# A minibinder on the acetyltransferase YdaF

The surface covered in this study belongs to YdaF, a putative ribosomal N-acetyltransferase from Alphaproteobacteria. It comprises the target's C-terminal strand, the face of a helix and a loop near the N-terminus. Against it lies an 81-residue minibinder with five strands and a helix. Every structure and binding outcome described here is computed rather than measured.

Target sequence: MFFPFRTLSTARCRIDPLRAEDAEELWAITDESVTAKVHFLPDPFTLSDARALIAGCSKHDCFLAVRDRRLGHLLGVIGAHRQAGRRIEIGYWFAATARGRGLATESLRAATGLIAQRFPTCRLVAECHPENGPSRALLERIGFASSGAAGKRPGRQLFSQAVSAMRIDVC

Starting binder: MTTILIPNDRGEIVGRAENPDGPMPDGFLRILAREIERLRRLLDENDNEPQVTTFEFDGHTYVLKVEKDDDDNVVAWLQRL

A model of the two together, with the target as the first chain:
Amino acid sequence: MFFPFRTLSTARCRIDPLRAEDAEELWAITDESVTAKVHFLPDPFTLSDARALIAGCSKHDCFLAVRDRRLGHLLGVIGAHRQAGRRIEIGYWFAATARGRGLATESLRAATGLIAQRFPTCRLVAECHPENGPSRALLERIGFASSGAAGKRPGRQLFSQAVSAMRIDVC
Amino acid sequence: MTTILIPNDRGEIVGRAENPDGPMPDGFLRILAREIERLRRLLDENDNEPQVTTFEFDGHTYVLKVEKDDDDNVVAWLQRL
Repeated sequence: MFFPFRTLSTARCRIDPLRAEDAEELWAITDESVTAKVHFLPDPFTLSDARALIAGCSKHDCFLAVRDRRLGHLLGVIGAHRQAGRRIEIGYWFAATARGRGLATESLRAATGLIAQRFPTCRLVAECHPENGPSRALLERIGFASSGAAGKRPGRQLFSQAVSAMRIDVC
Repeated sequence: MTTILIPNDRGEIVGRAENPDGPMPDGFLRILAREIERLRRLLDENDNEPQVTTFEFDGHTYVLKVEKDDDDNVVAWLQRL
């Protein structure tokens, strides 16, 4: 397994690995507004695609569910994808009803912090299209900065974060 | 390396860290102590599930996580964005 991810709580979110039971919710939240912006997702995105995505977790790819902390329903997905050169690419998408409420920012800060702690020698990377202003603003809010380099995909900018967390022994 | 002691408003040390960047402002340490104590309570109330929050200081955003390590010690992790 890429990373044995424990359940993580934030003020409003609960984050843990996607599981088979999530397939219908994953399918429902992954609509055209998502597939138009997330390069590797099929359009249309089918229930079979959702099941394949969940089953496809490996030592290189992990998909995390972002759930409402109180009600448990799926709000979004965070992907972590191991790459050459000690890089971990971060991807994400959120249900339309979960956007504009700061939930993506809140959950991504928690998840990327945990990944950085677990893999301290890795660099977190993300790509977004320059015209995708909301995604750029989000990446900056979670601590990514433009590297000035082009991303691997045509027309995309590379963003990176090389952050180490300070350990505090709690008394 | 600088040893950082994190006192709460009562002067009790709630955390200790080694910081290569030297001492931290007292105002920051006060916020940090309060958030550590708050997340520790949440950790205890939620079956030791790791708890994460963010806070602002001096124009910067910080992410704080409190959890138990493999030896059942309470640890926190602080990241500046």

## Trial 1

Four binder residues change: R to L at position 16, L to D at 32, E to Y at 49 and Q to W at 51. On the target, R16 pairs with the backbone of D169, L32 packs against I168, E49 engages T7, S9 and R14, and Q51 hydrogen-bonds to R69.

Versus the starting design, the variant is predicted to bind far worse, and no reliable pose emerges. Placing a charge against hydrophobic I168 is a plausible cause, but the four effects cannot be separated.

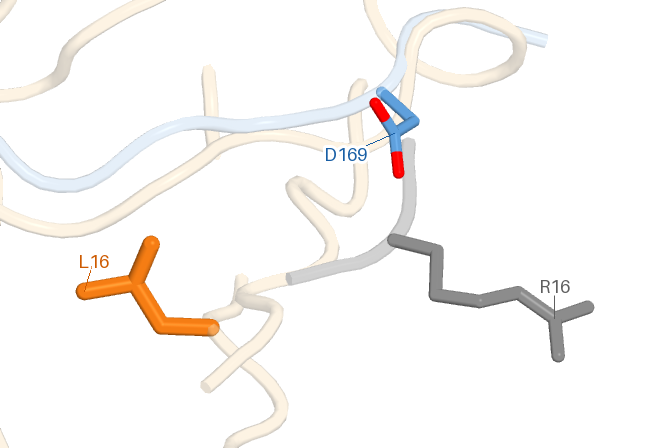
R to L at position 16 near target D169, overlaid on the earlier pose, with the old side chain gray, the new one orange and target residues blue. Only one of the repeated predictions is pictured each time, with dashes for its possible hydrogen bonds; a bond that most other predictions lack is treated as absent in the text.

## Trial 2

The mutations are I to V at position 13, F to Y at 57, T to R at 61 and L to R at 81. I13 grazes target C171, and F57 has no consistent partner. T61 and L81 rest on target R109, with L81 also reaching I142 and G143.

Together they probably make no difference to binding, according to the prediction. R61 finds no lasting contact, R81 lies against target Q117, and binder E49 loses its partners. New contacts from binder W77 and Q79 may compensate.

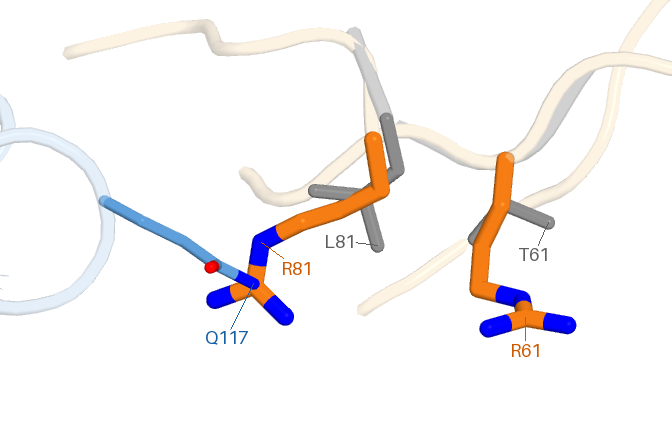
L to R at position 81 and T to R at 61, with target Q117.

## Trial 3

The binder's fifth strand receives V to N at position 75 and A to Q at 76. V75 leans on target R167, while A76 both packs against I168 and pairs with its backbone.

Predicted target binding is diminished in this mutant, which has no dependable pose. Polar side chains may suit this closely paired, hydrophobic stretch poorly, though either mutation could be responsible.

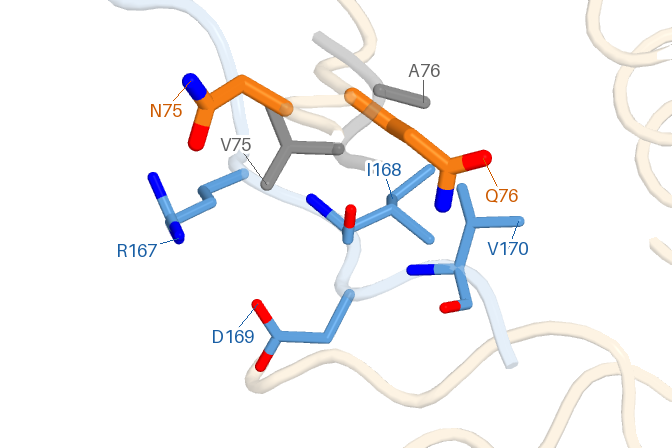
A to Q at position 76 and V to N at 75, overlaid on the earlier pose beside target R167 through V170.

## Trial 4

D to N at position 69 removes the charge from a residue that forms a salt bridge with target R167.

With N69 present, the binder's hold is expected to stay about the same. The asparagine only brushes R167, and binder V75 also loses contact with it. The salt bridge appears dispensable, and the starting design is kept.

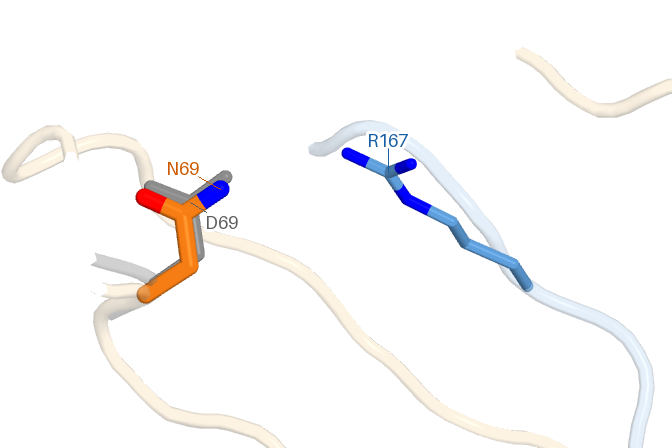
D to N at position 69, with target R167.

## Trial 5

V to I at position 74 enlarges a residue that packs against target V170 and hydrogen-bonds to its backbone.

In this variant, the modelled interaction is preserved. Isoleucine keeps both contacts, and binder K65 now touches target L8. Both side chains are β-branched and hydrophobic, which likely makes them interchangeable. The mutation is not retained.

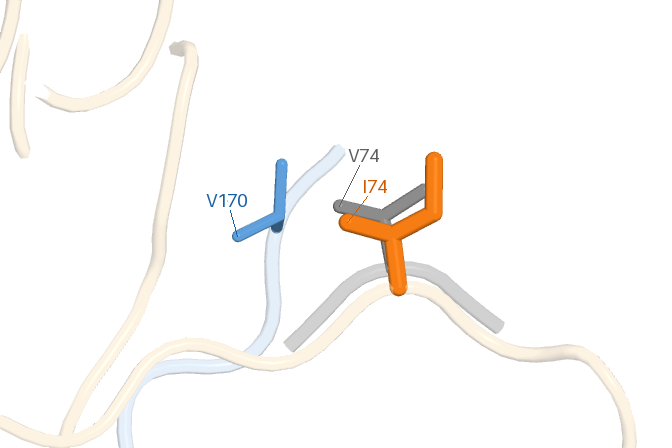
V to I at position 74, with target V170.

## Trial 6

E to L at position 49 alters a loop residue that touches target T7, hydrogen-bonds to S9 and forms a salt bridge with R14.

Versus the best design so far, the mutant is predicted to bind about equally well. Leucine lies against T7 and S9, so nonpolar contact may replace what the polar bonds supply, or those bonds may be worth little. E49 stays.

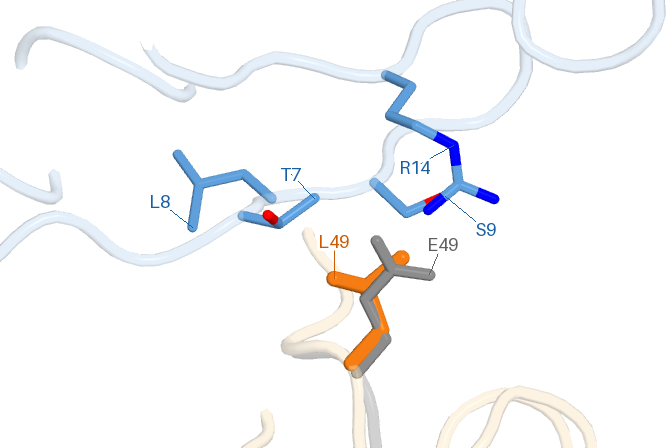
E to L at position 49, with target T7, L8, S9 and R14.

## Trial 7

I to V at position 13, now tested alone, shortens a loop residue that grazes target C171.

The prediction is that this improves binding, and the variant becomes the best design so far. V13 is just as marginal a contact, while the binder shifts and its E49 loses all three partners. These contacts do not explain the gain, which is not seen with the combined mutations of trial 2.

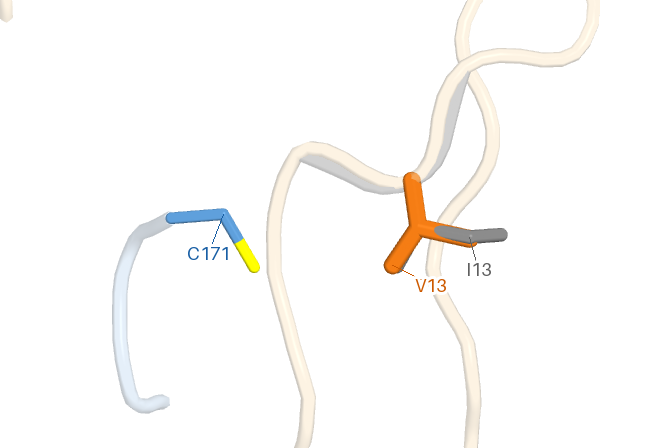
I to V at position 13, with target C171.

## Trial 8

R to F at position 40 replaces a helix residue that hydrogen-bonds to the backbone of target C171.

The mutant's computed binding is greatly diminished. F40 hardly reaches target V170, and the pose moves, although binder E49 and P50 gain contacts at the N-terminal end of the target. The end of the target chain seems to favor a long hydrogen-bond donor over an aromatic ring.

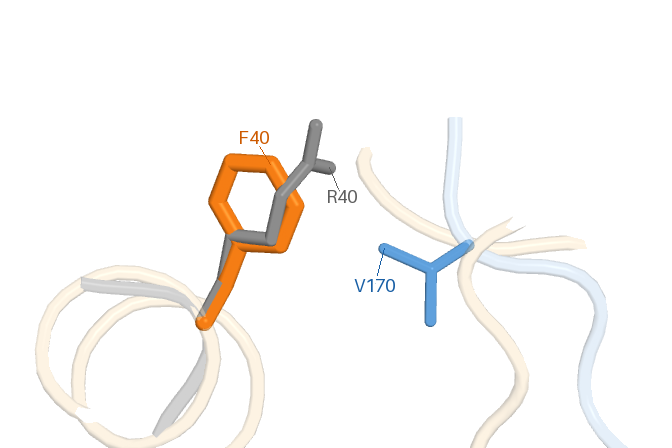
R to F at position 40, with target V170.

## Trial 9

E to R at position 18 reverses a charge on the second strand, where E18 makes only glancing contact with target M166 and R167.

With R18 in place, the hold is expected to loosen sharply. The arginine forms a salt bridge with target D169, and E49 recovers its partners, but the binder shifts. Repulsion from R167 may contribute. A new salt bridge evidently need not make a better interface.

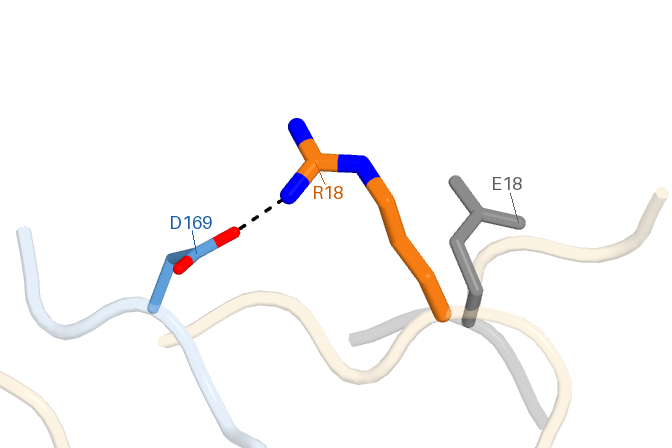
E to R at position 18, with target D169.

## Trial 10

V to L at position 75 lengthens the side chain that rests on target R167.

In the leucine variant, the predicted interaction is weakened. L75 meets target D169 instead, and the pose changes. E49 regains its contacts, but binder D69 loses R167 and binder L78 no longer packs against M166. Together with trial 3, this suggests that compact, β-branched valine suits this strand position.

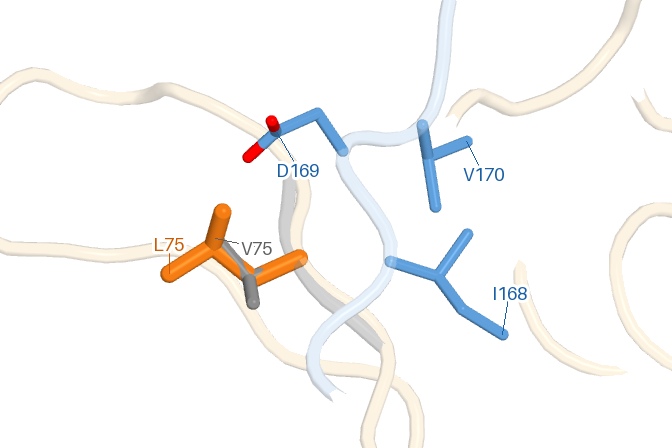
V to L at position 75, with target I168, D169 and V170.

## Trial 11

G to F at position 15 adds a ring where glycine skims target I168 through C171.

Versus the best design so far, this mutant is predicted to bind better, and it is carried forward. F15 packs against target V170 in a shifted pose, and E49 regains its contacts, while binder I6 loses I168. Covering hydrophobic V170 is the likelier benefit, since E49's contacts also return in the poorer variants of trials 8 to 10.

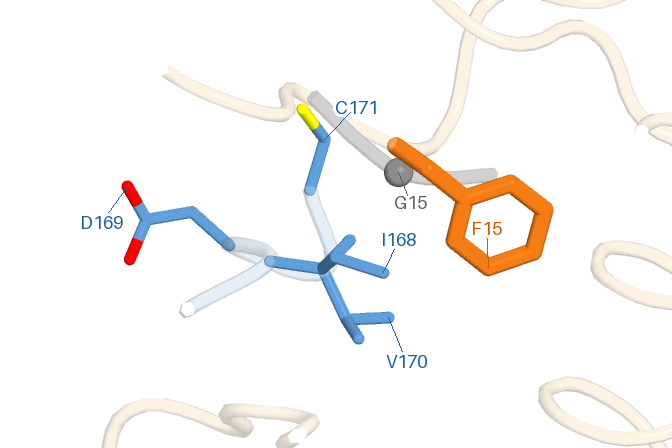
G to F at position 15, with target I168 through C171.

## Trial 12

F to G at position 15 removes the ring from target V170. It comes with K to I at position 65, whose lysine hydrogen-bonds to target Q117.

The pair is predicted to improve binding greatly and gives the new best design so far. I65 settles against G113 and L114 on the target helix. Binder P50 also reaches L114, I6 returns to I168 and R40 bonds to C171, while E67 loses its bond to Q117.

With glycine restored, this design differs from that of trial 7 only at position 65, so isoleucine earns the credit. G113 has no side chain, probably leaving a shallow hollow beside L114 that suits a hydrophobic group better than a charged one.

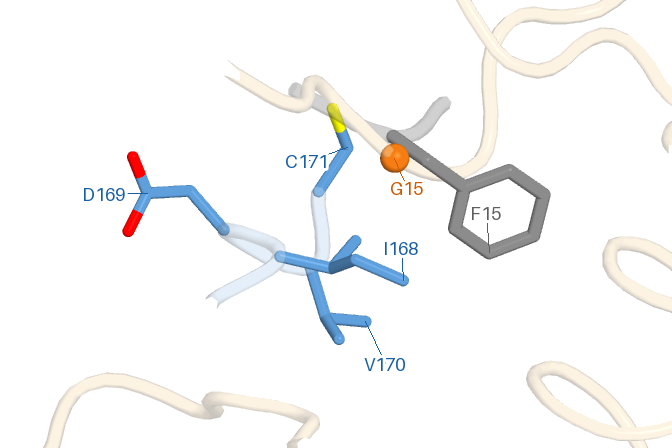
F to G at position 15, with target I168 through C171.

## Trial 13

V to I at position 74 is tried again in the new background, where valine still pairs with and packs against target V170.

Modelled target binding is preserved. Isoleucine makes the same contacts, so the extra carbon again seems to add nothing, and valine stays.

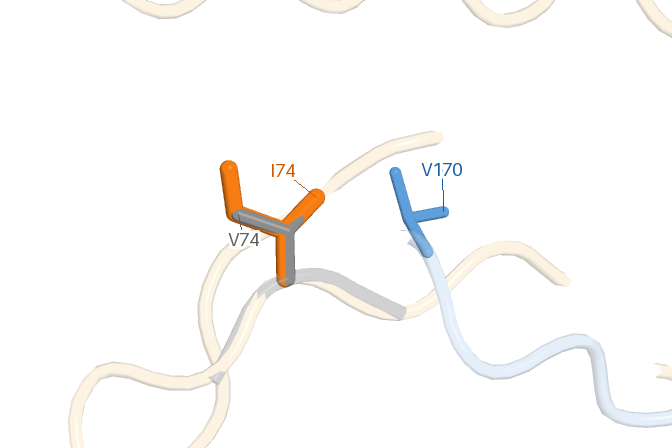
V to I at position 74, with target V170.

## Trial 14

The mutations are T to S at positions 54 and 61, Y to F at 62 and W to M at 77. Both threonines lightly touch target R109, Y62 has no regular partner, and W77 lies against target Q117, A165 and R167.

Provided all four are present, the hold is expected to tighten, and all are carried forward. Both serines hydrogen-bond to R109, and binder E56 adds a salt bridge to it. M77 keeps tryptophan's partners and adds M166, although binder L78 stops packing there. Small hydroxyl groups may fit around R109 more easily, and flexible methionine may follow the surface better, but no mutation can be credited alone.

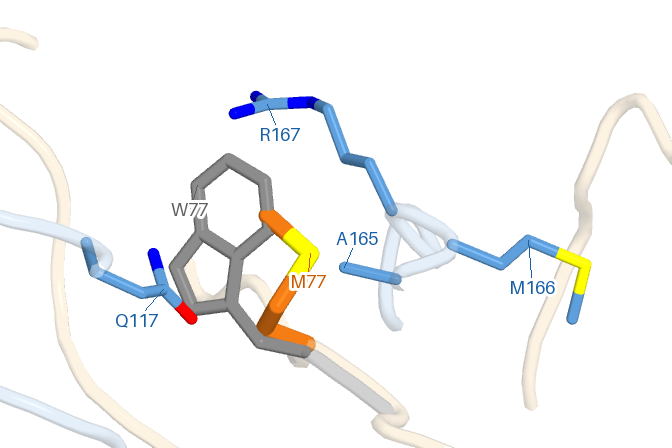
W to M at position 77, with target Q117, A165, M166 and R167.

## Trial 15

E to V at position 67 removes a salt bridge with target R118. M to N at position 77 shortens the residue spanning target Q117 and A165 through R167.

In this variant, the computed interaction is about preserved. V67 merely brushes L114 and Q117, and N77 keeps only Q117. Gains elsewhere, including binder Q79 against target A165, may offset the losses. Neither mutation is kept.

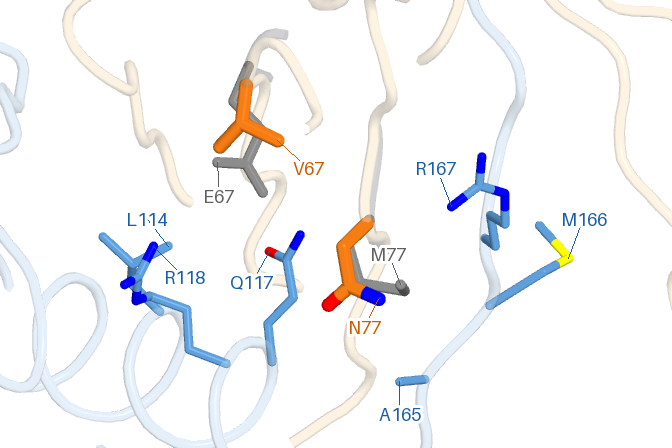
M to N at position 77 and E to V at 67, with target L114, Q117, R118 and A165 through R167.

## Trial 16

The mutations are A to K at position 17, E to V at 18, V to W at 52 and I to W at 65. On the target, A17 packs against M166 and I168, and E18 grazes M166. V52 pairs with S9 and touches A110, while I65 covers G113 and L114.

Versus the best design so far, the variant is predicted to bind far worse and is set aside. The binder shifts, both tryptophans land on target P120 and T121, and binder L32 and I36 leave I168. The rings may be too bulky for the original sites, though the other mutations could contribute.

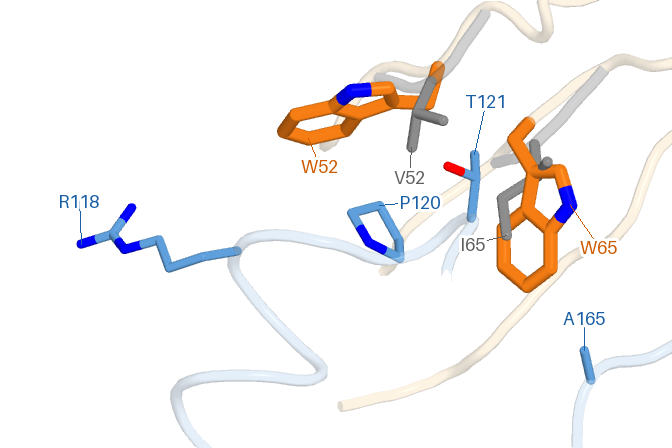
V to W at position 52 and I to W at 65, with target R118, P120, T121 and A165.

## What this target wants

The best design overall comes from trial 14. It carries V13, S54, S61, F62, I65 and M77, has a confidently modelled interface, and is predicted to bind far better than the start.

Final binder: MTTILIPNDRGEVVGRAENPDGPMPDGFLRILAREIERLRRLLDENDNEPQVTSFEFDGHSFVLIVEKDDDDNVVAMLQRL

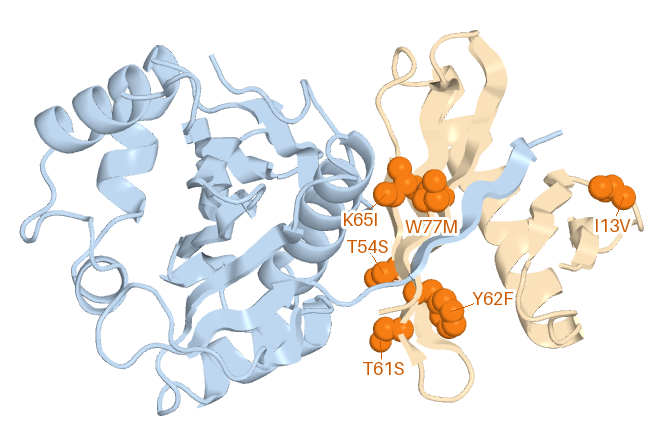
The final complex, with the target pale blue, the binder pale orange and side chains that differ from the start as orange spheres.

The predictions favor a binder that pairs with the target's C-terminal strand from both sides, here through V14 and R16 on one side and V74, A76, L78 and R80 on the other. Hydrophobic binder residues, including I6, A17, L32 and I36, cover target M166, I168 and V170. Valine is favored at position 75, and arginine at 40 to reach the backbone of C171.

On the target helix, the clearest predicted gain comes from isoleucine at binder position 65, over G113 and L114. Serines at 54 and 61 beside target R109 are favored as part of a group of mutations. The salt bridges from binder positions 49, 67 and 69 appear replaceable.

The predictions argue against phenylalanine at 40, arginine at 18 and leucine at 75. Less certainly, they discourage polar replacements at 32 and 76 and bulky rings at 52 and 65.